Mutating a minibinder against a Pseudomonas ArsR family regulator

The target was an ArsR family transcriptional regulator from Pseudomonas, possibly just one domain of it. The site was mostly helical, with a hydrophobic stretch bordered by charged side chains and loops.

Target sequence: MLPLTALANSDRLRLLYLLSQGERNGSDLESMLGIQQPTLSQHLTVLRREELVKTRREGRQVFNRISTPAALAVIQTLYDQFCAGEAP

Starting binder, 86 residues: MPLSEREQDEMLRFGERVARAGDDEELERLGYSEKSRRRLRRARRALLEALAEVSVRRRVEEYGYSEAEARRRTRESNERPDRELA

The two are predicted to dock like this:
């Protein structure tokens, strides 16, 4: 039986690929991906619960990042294997 | 690790294609070939399975769960949250 994951949601996958490039606050995530509140906050809550995203506070801003090198490596490896467009 | 601006864009566009691969009919409507759709579905599945393993591993290593319990908790977490959080 195939595992079900919090990542089956398309918006959550988009978030992971964006966050793989560096920390982002919520405003950046909203504008770059077109995901509005409260939906964005809900997705991030799921990703934090799955231990794939961590947060830190800086003043009034909350920055989100990929939680571990293992998660980052998975995201990058799949990009590298299927890289740059649709060519094999 | 710093990616160039072009590489960042390419990675984001790849992520969008992988995300869309959950809807094979949409990909077909957008003109993707059967070969491309099959490749993207395979990439999406591999991604989801690998990331689920990361979640399981963190539960074992950081919370001390047995392998079986970590897998159960990861599965349950993925199956409930959208309804409860919507």
């Amino acid at each position: 039986m195939l595992p079900l994951t919090a990542l089956a949601n398309s918006d959550r996958l988009r978030l992971l690929y964006l966050l793989s490039q560096g920390e982002r606050n919520g405003s950046d995530l909203e504008s770059m991906l077109g995901i509005q509140q409260p939906t964005l906050s809900q997705h991030l809550t799921v990703l934090r619960r799955e231990e794939l995203v961590k947060t830190r506070r800086e003043g009034r801003q909350v920055f989100n990042r990929i939680s571990t090198p293992a998660a980052l490596a998975v995201i990058q490896t799949l990009y590298d294997q299927f890289c740059a467009g649709e060519a094999p | 690790m710093p990616l160039s601006e072009r590489e960042q864009d390419e990675m984001l566009r790849f992520g969008e294609r992988v995300a869309r691969a959950g809807d094979d009919e949409e990909l077909e409507r957008l003109g993707y070939s059967e070969k491309s759709r099959r490749r993207l579905r395979r990439a999406r599945r591999a991604l989801l399975e690998a990331l689920a393993e990361v979640s399981v591993r963190r539960r074992v290593e950081e919370y001390g769960y047995s392998e079986a319990e970590a897998r159960r908790r990861t599965r349950e977490s993925n199956e409930r949250p959208d309804r409860e959080l919507a």

Binder helices 1 and 3 covered the target's Tyr17, Leu78, Tyr79 and Phe82, while helices 3 and 4 reached its Arg49, Glu50 and Glu51. All structures here were models, and every effect on binding was predicted from them rather than measured. Each mutant was made from the running best and compared with it.

The first mutant, p.Arg44Met with p.Leu85Ile, ranked far worse. Binder Arg44 in helix 3 had hydrogen-bonded to the backbone of target Ala8, and Leu85 in the tail had contacted target Gln42 and Val46. Methionine cannot donate that hydrogen bond, but the mutant could not be placed reliably, so the cause remained uncertain.

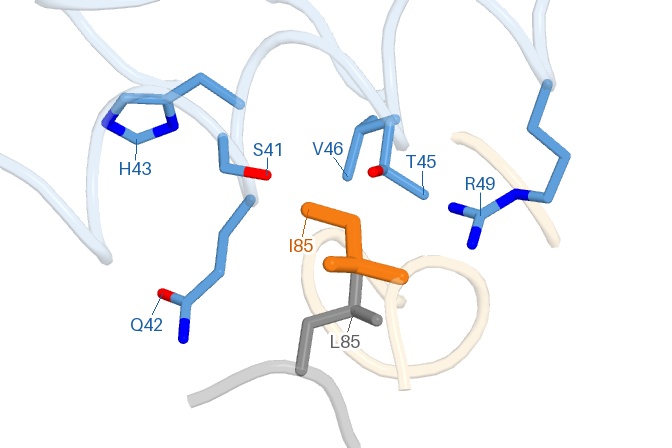
p.Leu85Ile laid onto the earlier pose near target Gln42, Thr45 and Val46, with the old side chain gray, the new one orange and target residues blue. In every panel, a dashed line is a polar contact in that particular model; the text counts only contacts that most of the models share.

p.Leu3Arg was computed to be favorable and became the running best. Leucine in the binder's N-terminal loop had made no lasting target contact, whereas arginine formed a salt bridge with target Asp80. A long, positive side chain probably suited this acidic edge.

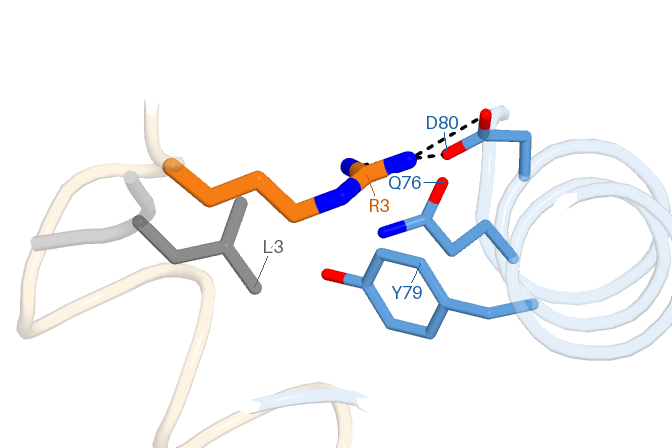
p.Leu3Arg beside target Gln76, Tyr79 and Asp80.

Combining p.Arg44Gly and p.Tyr63Phe was computed to be strongly unfavorable, and no trustworthy pose emerged. Glycine removed the side chain that bonded to target Ala8 and may have loosened helix 3. Phenylalanine, in the same helix, lacked the hydroxyl that Tyr63 had offered target Glu51. Either could have been responsible.

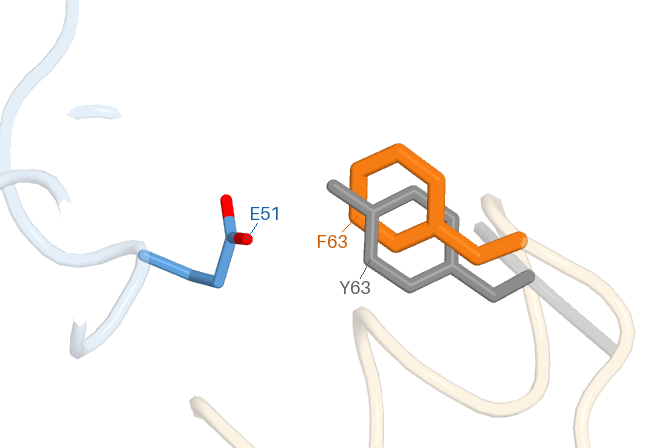
p.Tyr63Phe beside target Glu51.

With p.Tyr63Asn and p.Asp82Trp, the ranking was about unchanged. Asparagine kept a hydrogen bond to target Glu51, suggesting that a donor mattered more here than a ring. In binder helix 4, Trp82 exchanged aspartate's salt bridge to target Arg12 for packing against Leu4, while other contacts with target Ala6 and Ala8 were lost.

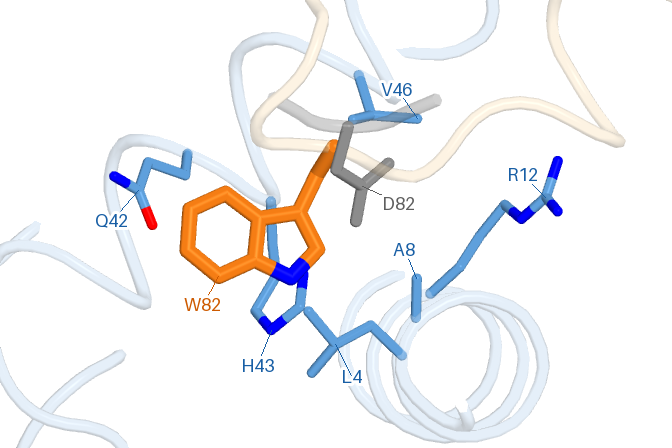
p.Asp82Trp with target Leu4, Ala8 and Arg12.

p.Asn78Phe was computed to be roughly neutral. Asparagine in helix 4 had hydrogen-bonded to target Ala6 and Glu50, and phenylalanine instead lay against Ala6, Leu7, Val46 and Glu50. Binder Ser55 and Arg59 picked up polar contacts with that glutamate, but helix 3 lost packing on target Leu52 and Ala71. The gains and losses may have cancelled.

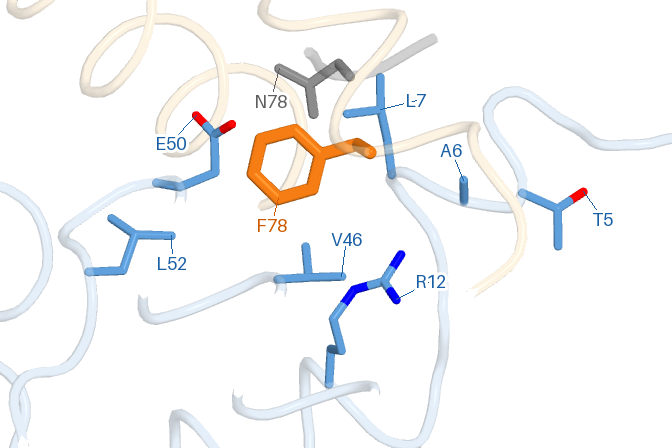
p.Asn78Phe among target Ala6, Leu7, Val46 and Glu50.

The pair p.Arg6Asn and p.Leu85Ile ranked about the same as the running best. Neither residue at position 6, in helix 1, held a target contact. Ile85 stayed on target Val46 and swapped Gln42 for Thr45, while binder Glu10 lost its hydrogen bond to target Tyr79. Isoleucine being tolerated here made Met44 the likelier problem in the first mutant.

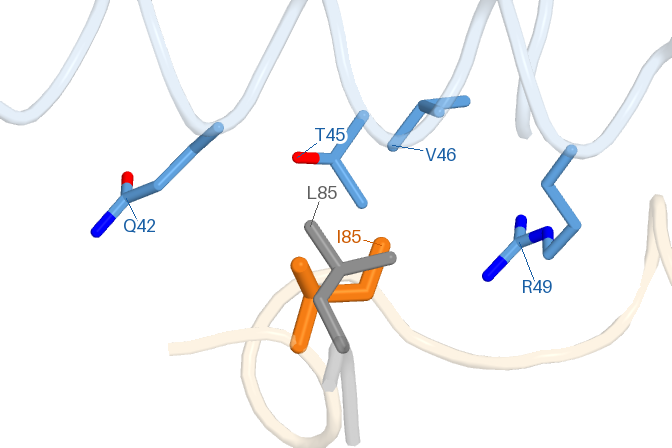
p.Leu85Ile near target Gln42, Thr45 and Val46.

On its own, p.Arg6Lys left the ranking essentially where it was. Lysine kept the positive charge and, like arginine, found no steady partner on the target.

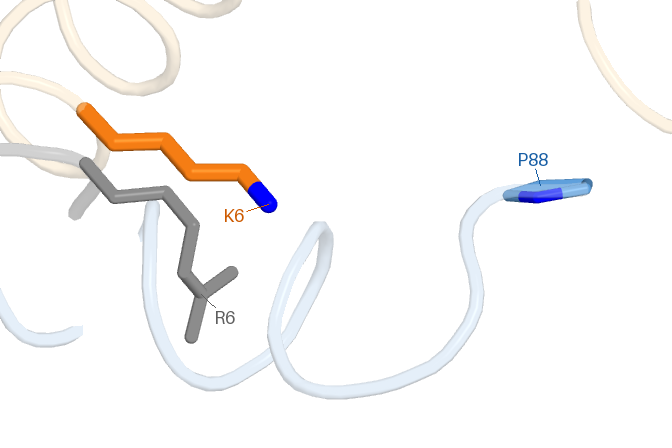
p.Arg6Lys with target Pro88.

p.Arg44Gln plus p.Ala86Thr also ranked about level. Gln44 only grazed target Ala8, without arginine's hydrogen bond, and the binder's terminal residue had no stable contact as alanine or threonine. The Ala8 bond was therefore dispensable, and losing it could not alone explain the methionine and glycine mutants. A polar, helix-friendly residue may have been enough.

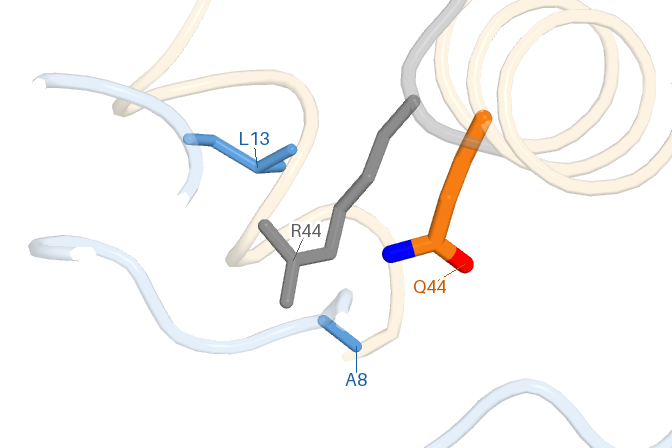
p.Arg44Gln near target Ala8 and Leu13.

p.Arg17Val ranked worse. Arginine in helix 1 had only brushed target Cys83, whereas valine packed against Phe82, as binder Val18 and Leu40 now did too. Earlier in the helix, however, binder Gln8, Glu10 and Met11 lost contacts with target Gln21, Tyr79 and Gln76, respectively. Valine is a poorer helix former and may have shifted helix 1 at the expense of those contacts.

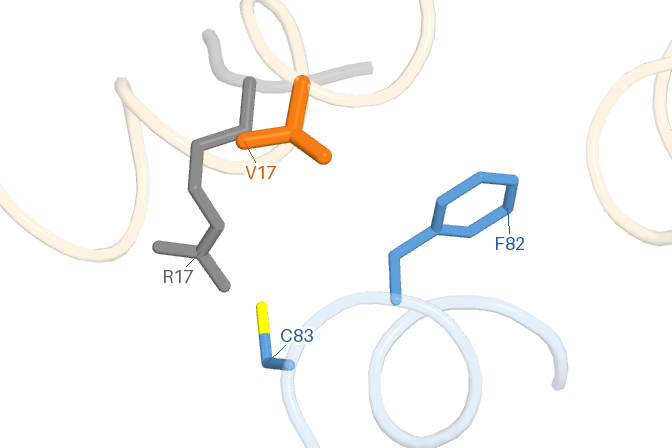
p.Arg17Val beside target Phe82 and Cys83.

Together, p.Arg6Gln and p.Ala46Leu were computed to be favorable, and both were carried forward. Position 6 still had no steady contact. In helix 3, Ala46 had scarcely reached target Leu78, while the longer leucine packed against the ring of Phe82. Binder Leu51 also gained contact with target Ile75. Better hydrophobic coverage was a plausible reason, although Leu46 was never tested alone.

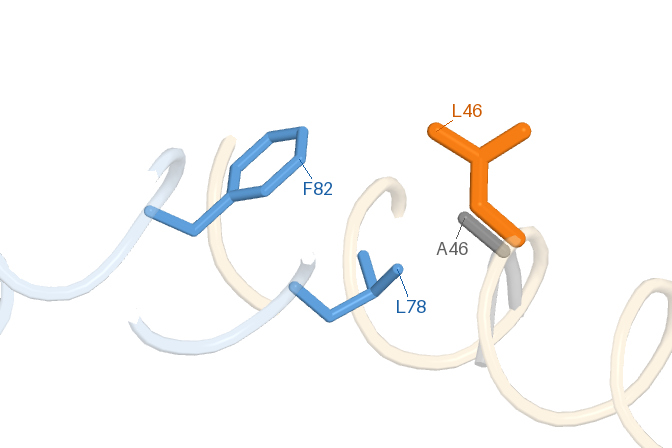
p.Ala46Leu beside target Leu78 and Phe82.

The mutant carrying p.Glu53Asp and p.Arg59Ile, both in helix 3, ranked worse. Position 53 made no lasting contact either way. Arg59 had hydrogen-bonded to the backbone of target Arg49 and rested on Glu51, but isoleucine hardly reached either. Binder Tyr32 also lost its packing on the target's tail. A short hydrophobic residue probably suited this charged patch poorly, though aspartate could also have weakened the helix.

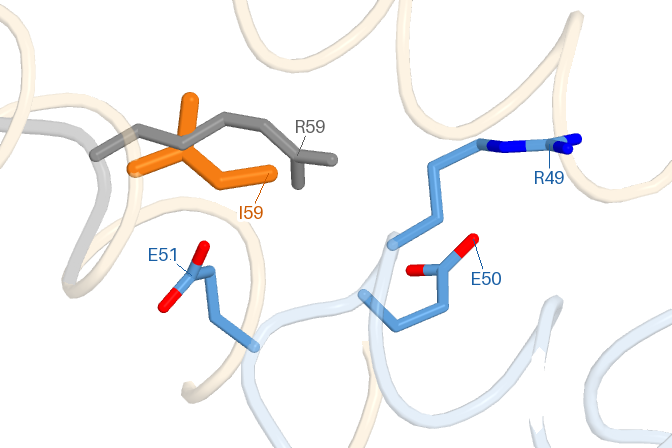
p.Arg59Ile near target Arg49, Glu50 and Glu51.

p.Gly31Ala with p.Thr74Val ranked far worse and gave no dependable model of the complex. Binder Gly31, in a loop, had been only marginally in contact with target Pro88, as had Thr74 in helix 4 with target Leu2 and Glu50. Such light contacts did not explain the result. The loop may have needed a backbone shape that favors glycine.

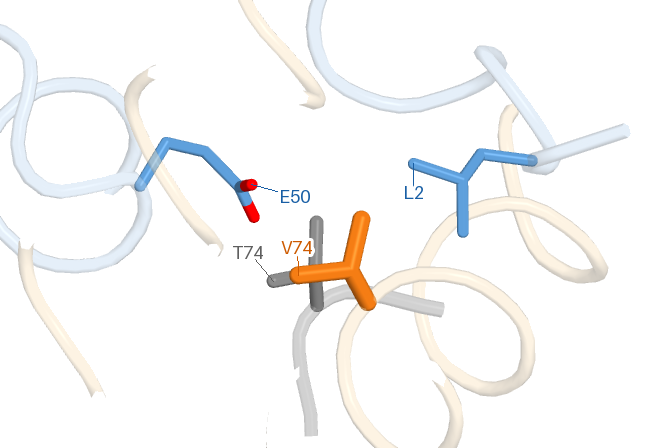
p.Thr74Val laid onto the earlier pose near target Leu2 and Glu50.

The single mutation p.Arg39Val was computed to be unfavorable. This helix 3 arginine had packed on target Phe82, hydrogen-bonded to the backbone of Gln81 and formed a salt bridge with Glu86. Valine touched Phe82 and Glu86 but could make neither polar interaction, so the position seemed to need arginine's charged tip as well as its aliphatic stem.

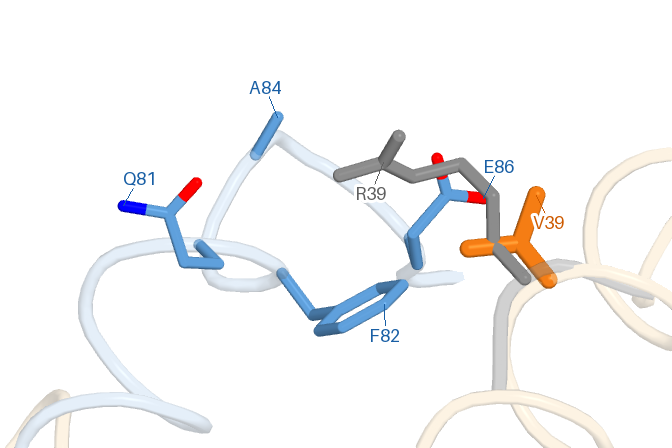
p.Arg39Val with target Gln81, Phe82 and Glu86.

Pairing p.Leu48Ala with p.Asn78Phe ranked better and gave a new running best. In helix 3, Ala48 kept leucine's contacts with target Leu7 and Ala8 but let go of Leu4. Phe78 gave up hydrogen bonds to target Ala6 and Glu50, settled against Leu7, Val46, Glu50 and Leu52, and bonded to Arg12 through its backbone. Since Phe78 alone had been neutral in an earlier background, the smaller residue at 48 may have made room for the ring. Ala48 was not tested separately, so that remained an inference.

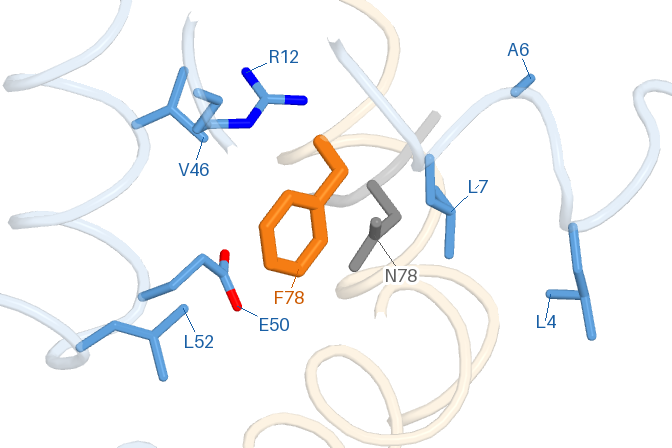
p.Asn78Phe among target Leu7, Arg12, Val46, Glu50 and Leu52.

p.Val54Ile made no appreciable difference to the ranking. Valine in helix 3 had touched target Ala70, and isoleucine's extra carbon also reached Ala71. Binder Leu46 gained contact with target Leu78, but binder Leu51 lost target Val74, so packing seemed merely redistributed.

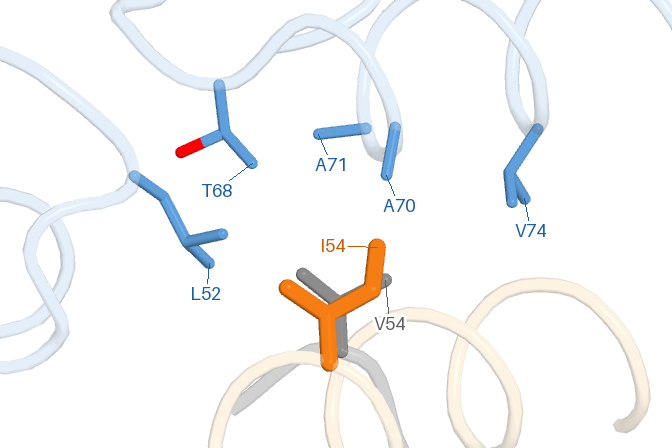
p.Val54Ile near target Ala70, Ala71 and Val74.

Trying p.Val54Ile alongside p.Arg45Glu was likewise computed to be about neutral. Ile54 again covered target Ala70 and Ala71. Position 45 in helix 3 had no steady target partner with either charge, which probably explained why the reversal was tolerated.

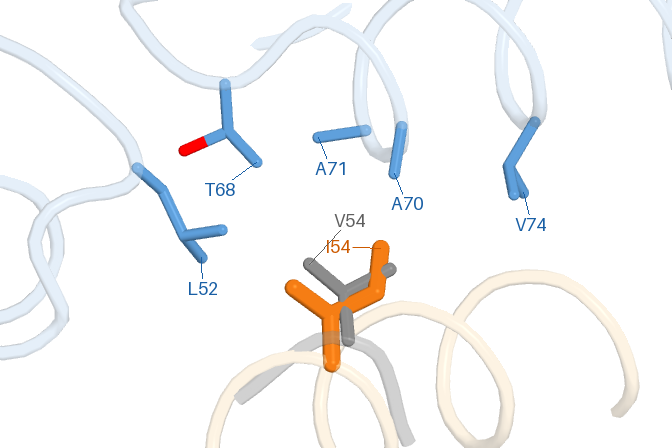
p.Val54Ile with target Leu52, Ala70, Ala71 and Val74.

p.Gln6Glu and p.Arg45Glu together ranked on a par with the running best. Glu6 stayed clear of the target, while Glu45 this time touched target Thr5. Binder Ala48 traded target Leu7 for Thr5, and Phe78 lost target Leu52. Neither added acid formed a salt bridge with the target.

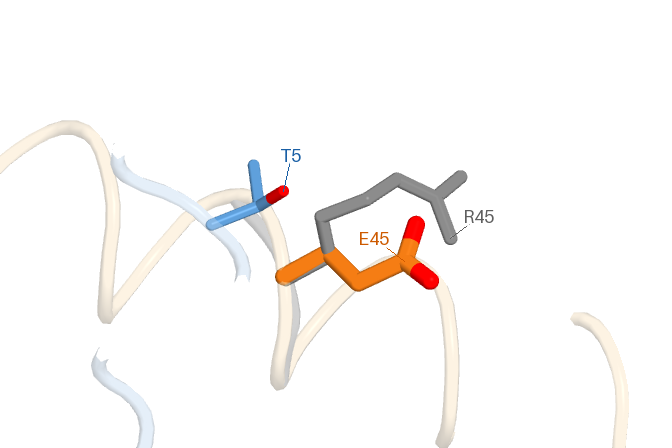
p.Arg45Glu beside target Thr5.

For p.Val56Ile, the computed outcome was again about even. Neither side chain at this helix 3 position engaged the target, and a new backbone hydrogen bond from binder Pro81 to target Arg49 brought no evident benefit.

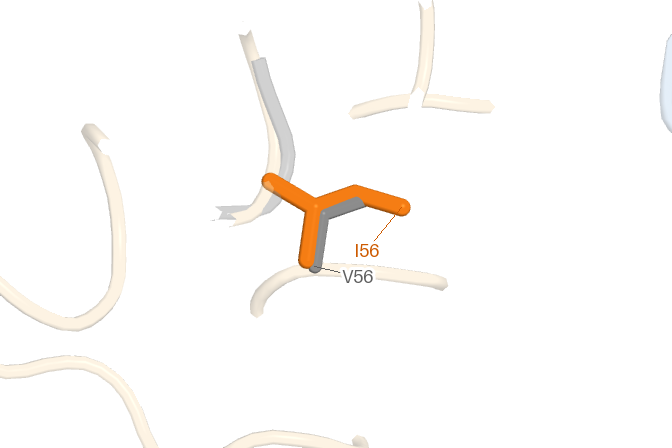
p.Val56Ile, with no target residue close enough to be drawn.

The overall best design carried p.Leu3Arg, p.Arg6Gln, p.Ala46Leu, p.Leu48Ala and p.Asn78Phe. It ranked far better than the start, with a confidently predicted interface.

Final binder: MPRSEQEQDEMLRFGERVARAGDDEELERLGYSEKSRRRLRRARRLLAEALAEVSVRRRVEEYGYSEAEARRRTRESFERPDRELA

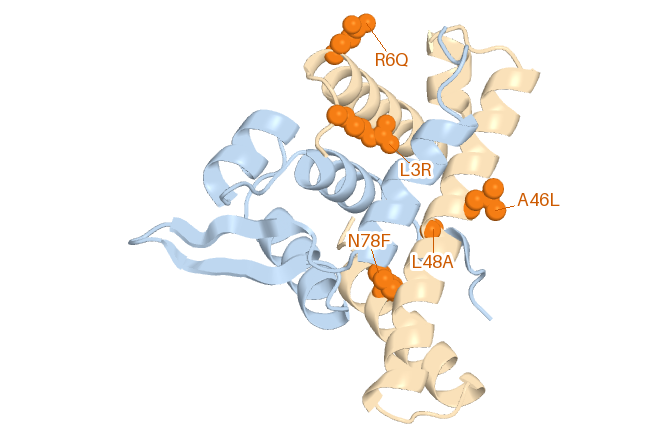
The final complex, with the target pale blue, the binder pale orange and side chains that differ from the start as orange spheres.

For this target, the predictions favored a hydrophobic center with polar edges. Binder Met11, Phe14, Leu47 and Leu51 covered the surface around target Tyr17, Val74, Leu78 and Tyr79, though none was mutated. Leucine at binder position 46 suited target Phe82, and phenylalanine at 78, accompanied by alanine at 48, suited the patch around target Leu7, Val46 and Leu52.

At the edges, the predictions favored arginine at binder position 39 for target Glu86, and probably arginine at 59 and a hydrogen-bond donor at 63 for target Glu50 and Glu51. Arginine at 3 was favored near target Asp80, although its salt bridge did not persist in the final model. Binder positions 6, 45, 54 and 56 offered little predicted gain. The changes to avoid were valine at 17 or 39 and, less certainly because they came in pairs, methionine or glycine at 44, isoleucine at 59, phenylalanine at 63, and alanine at 31 with valine at 74.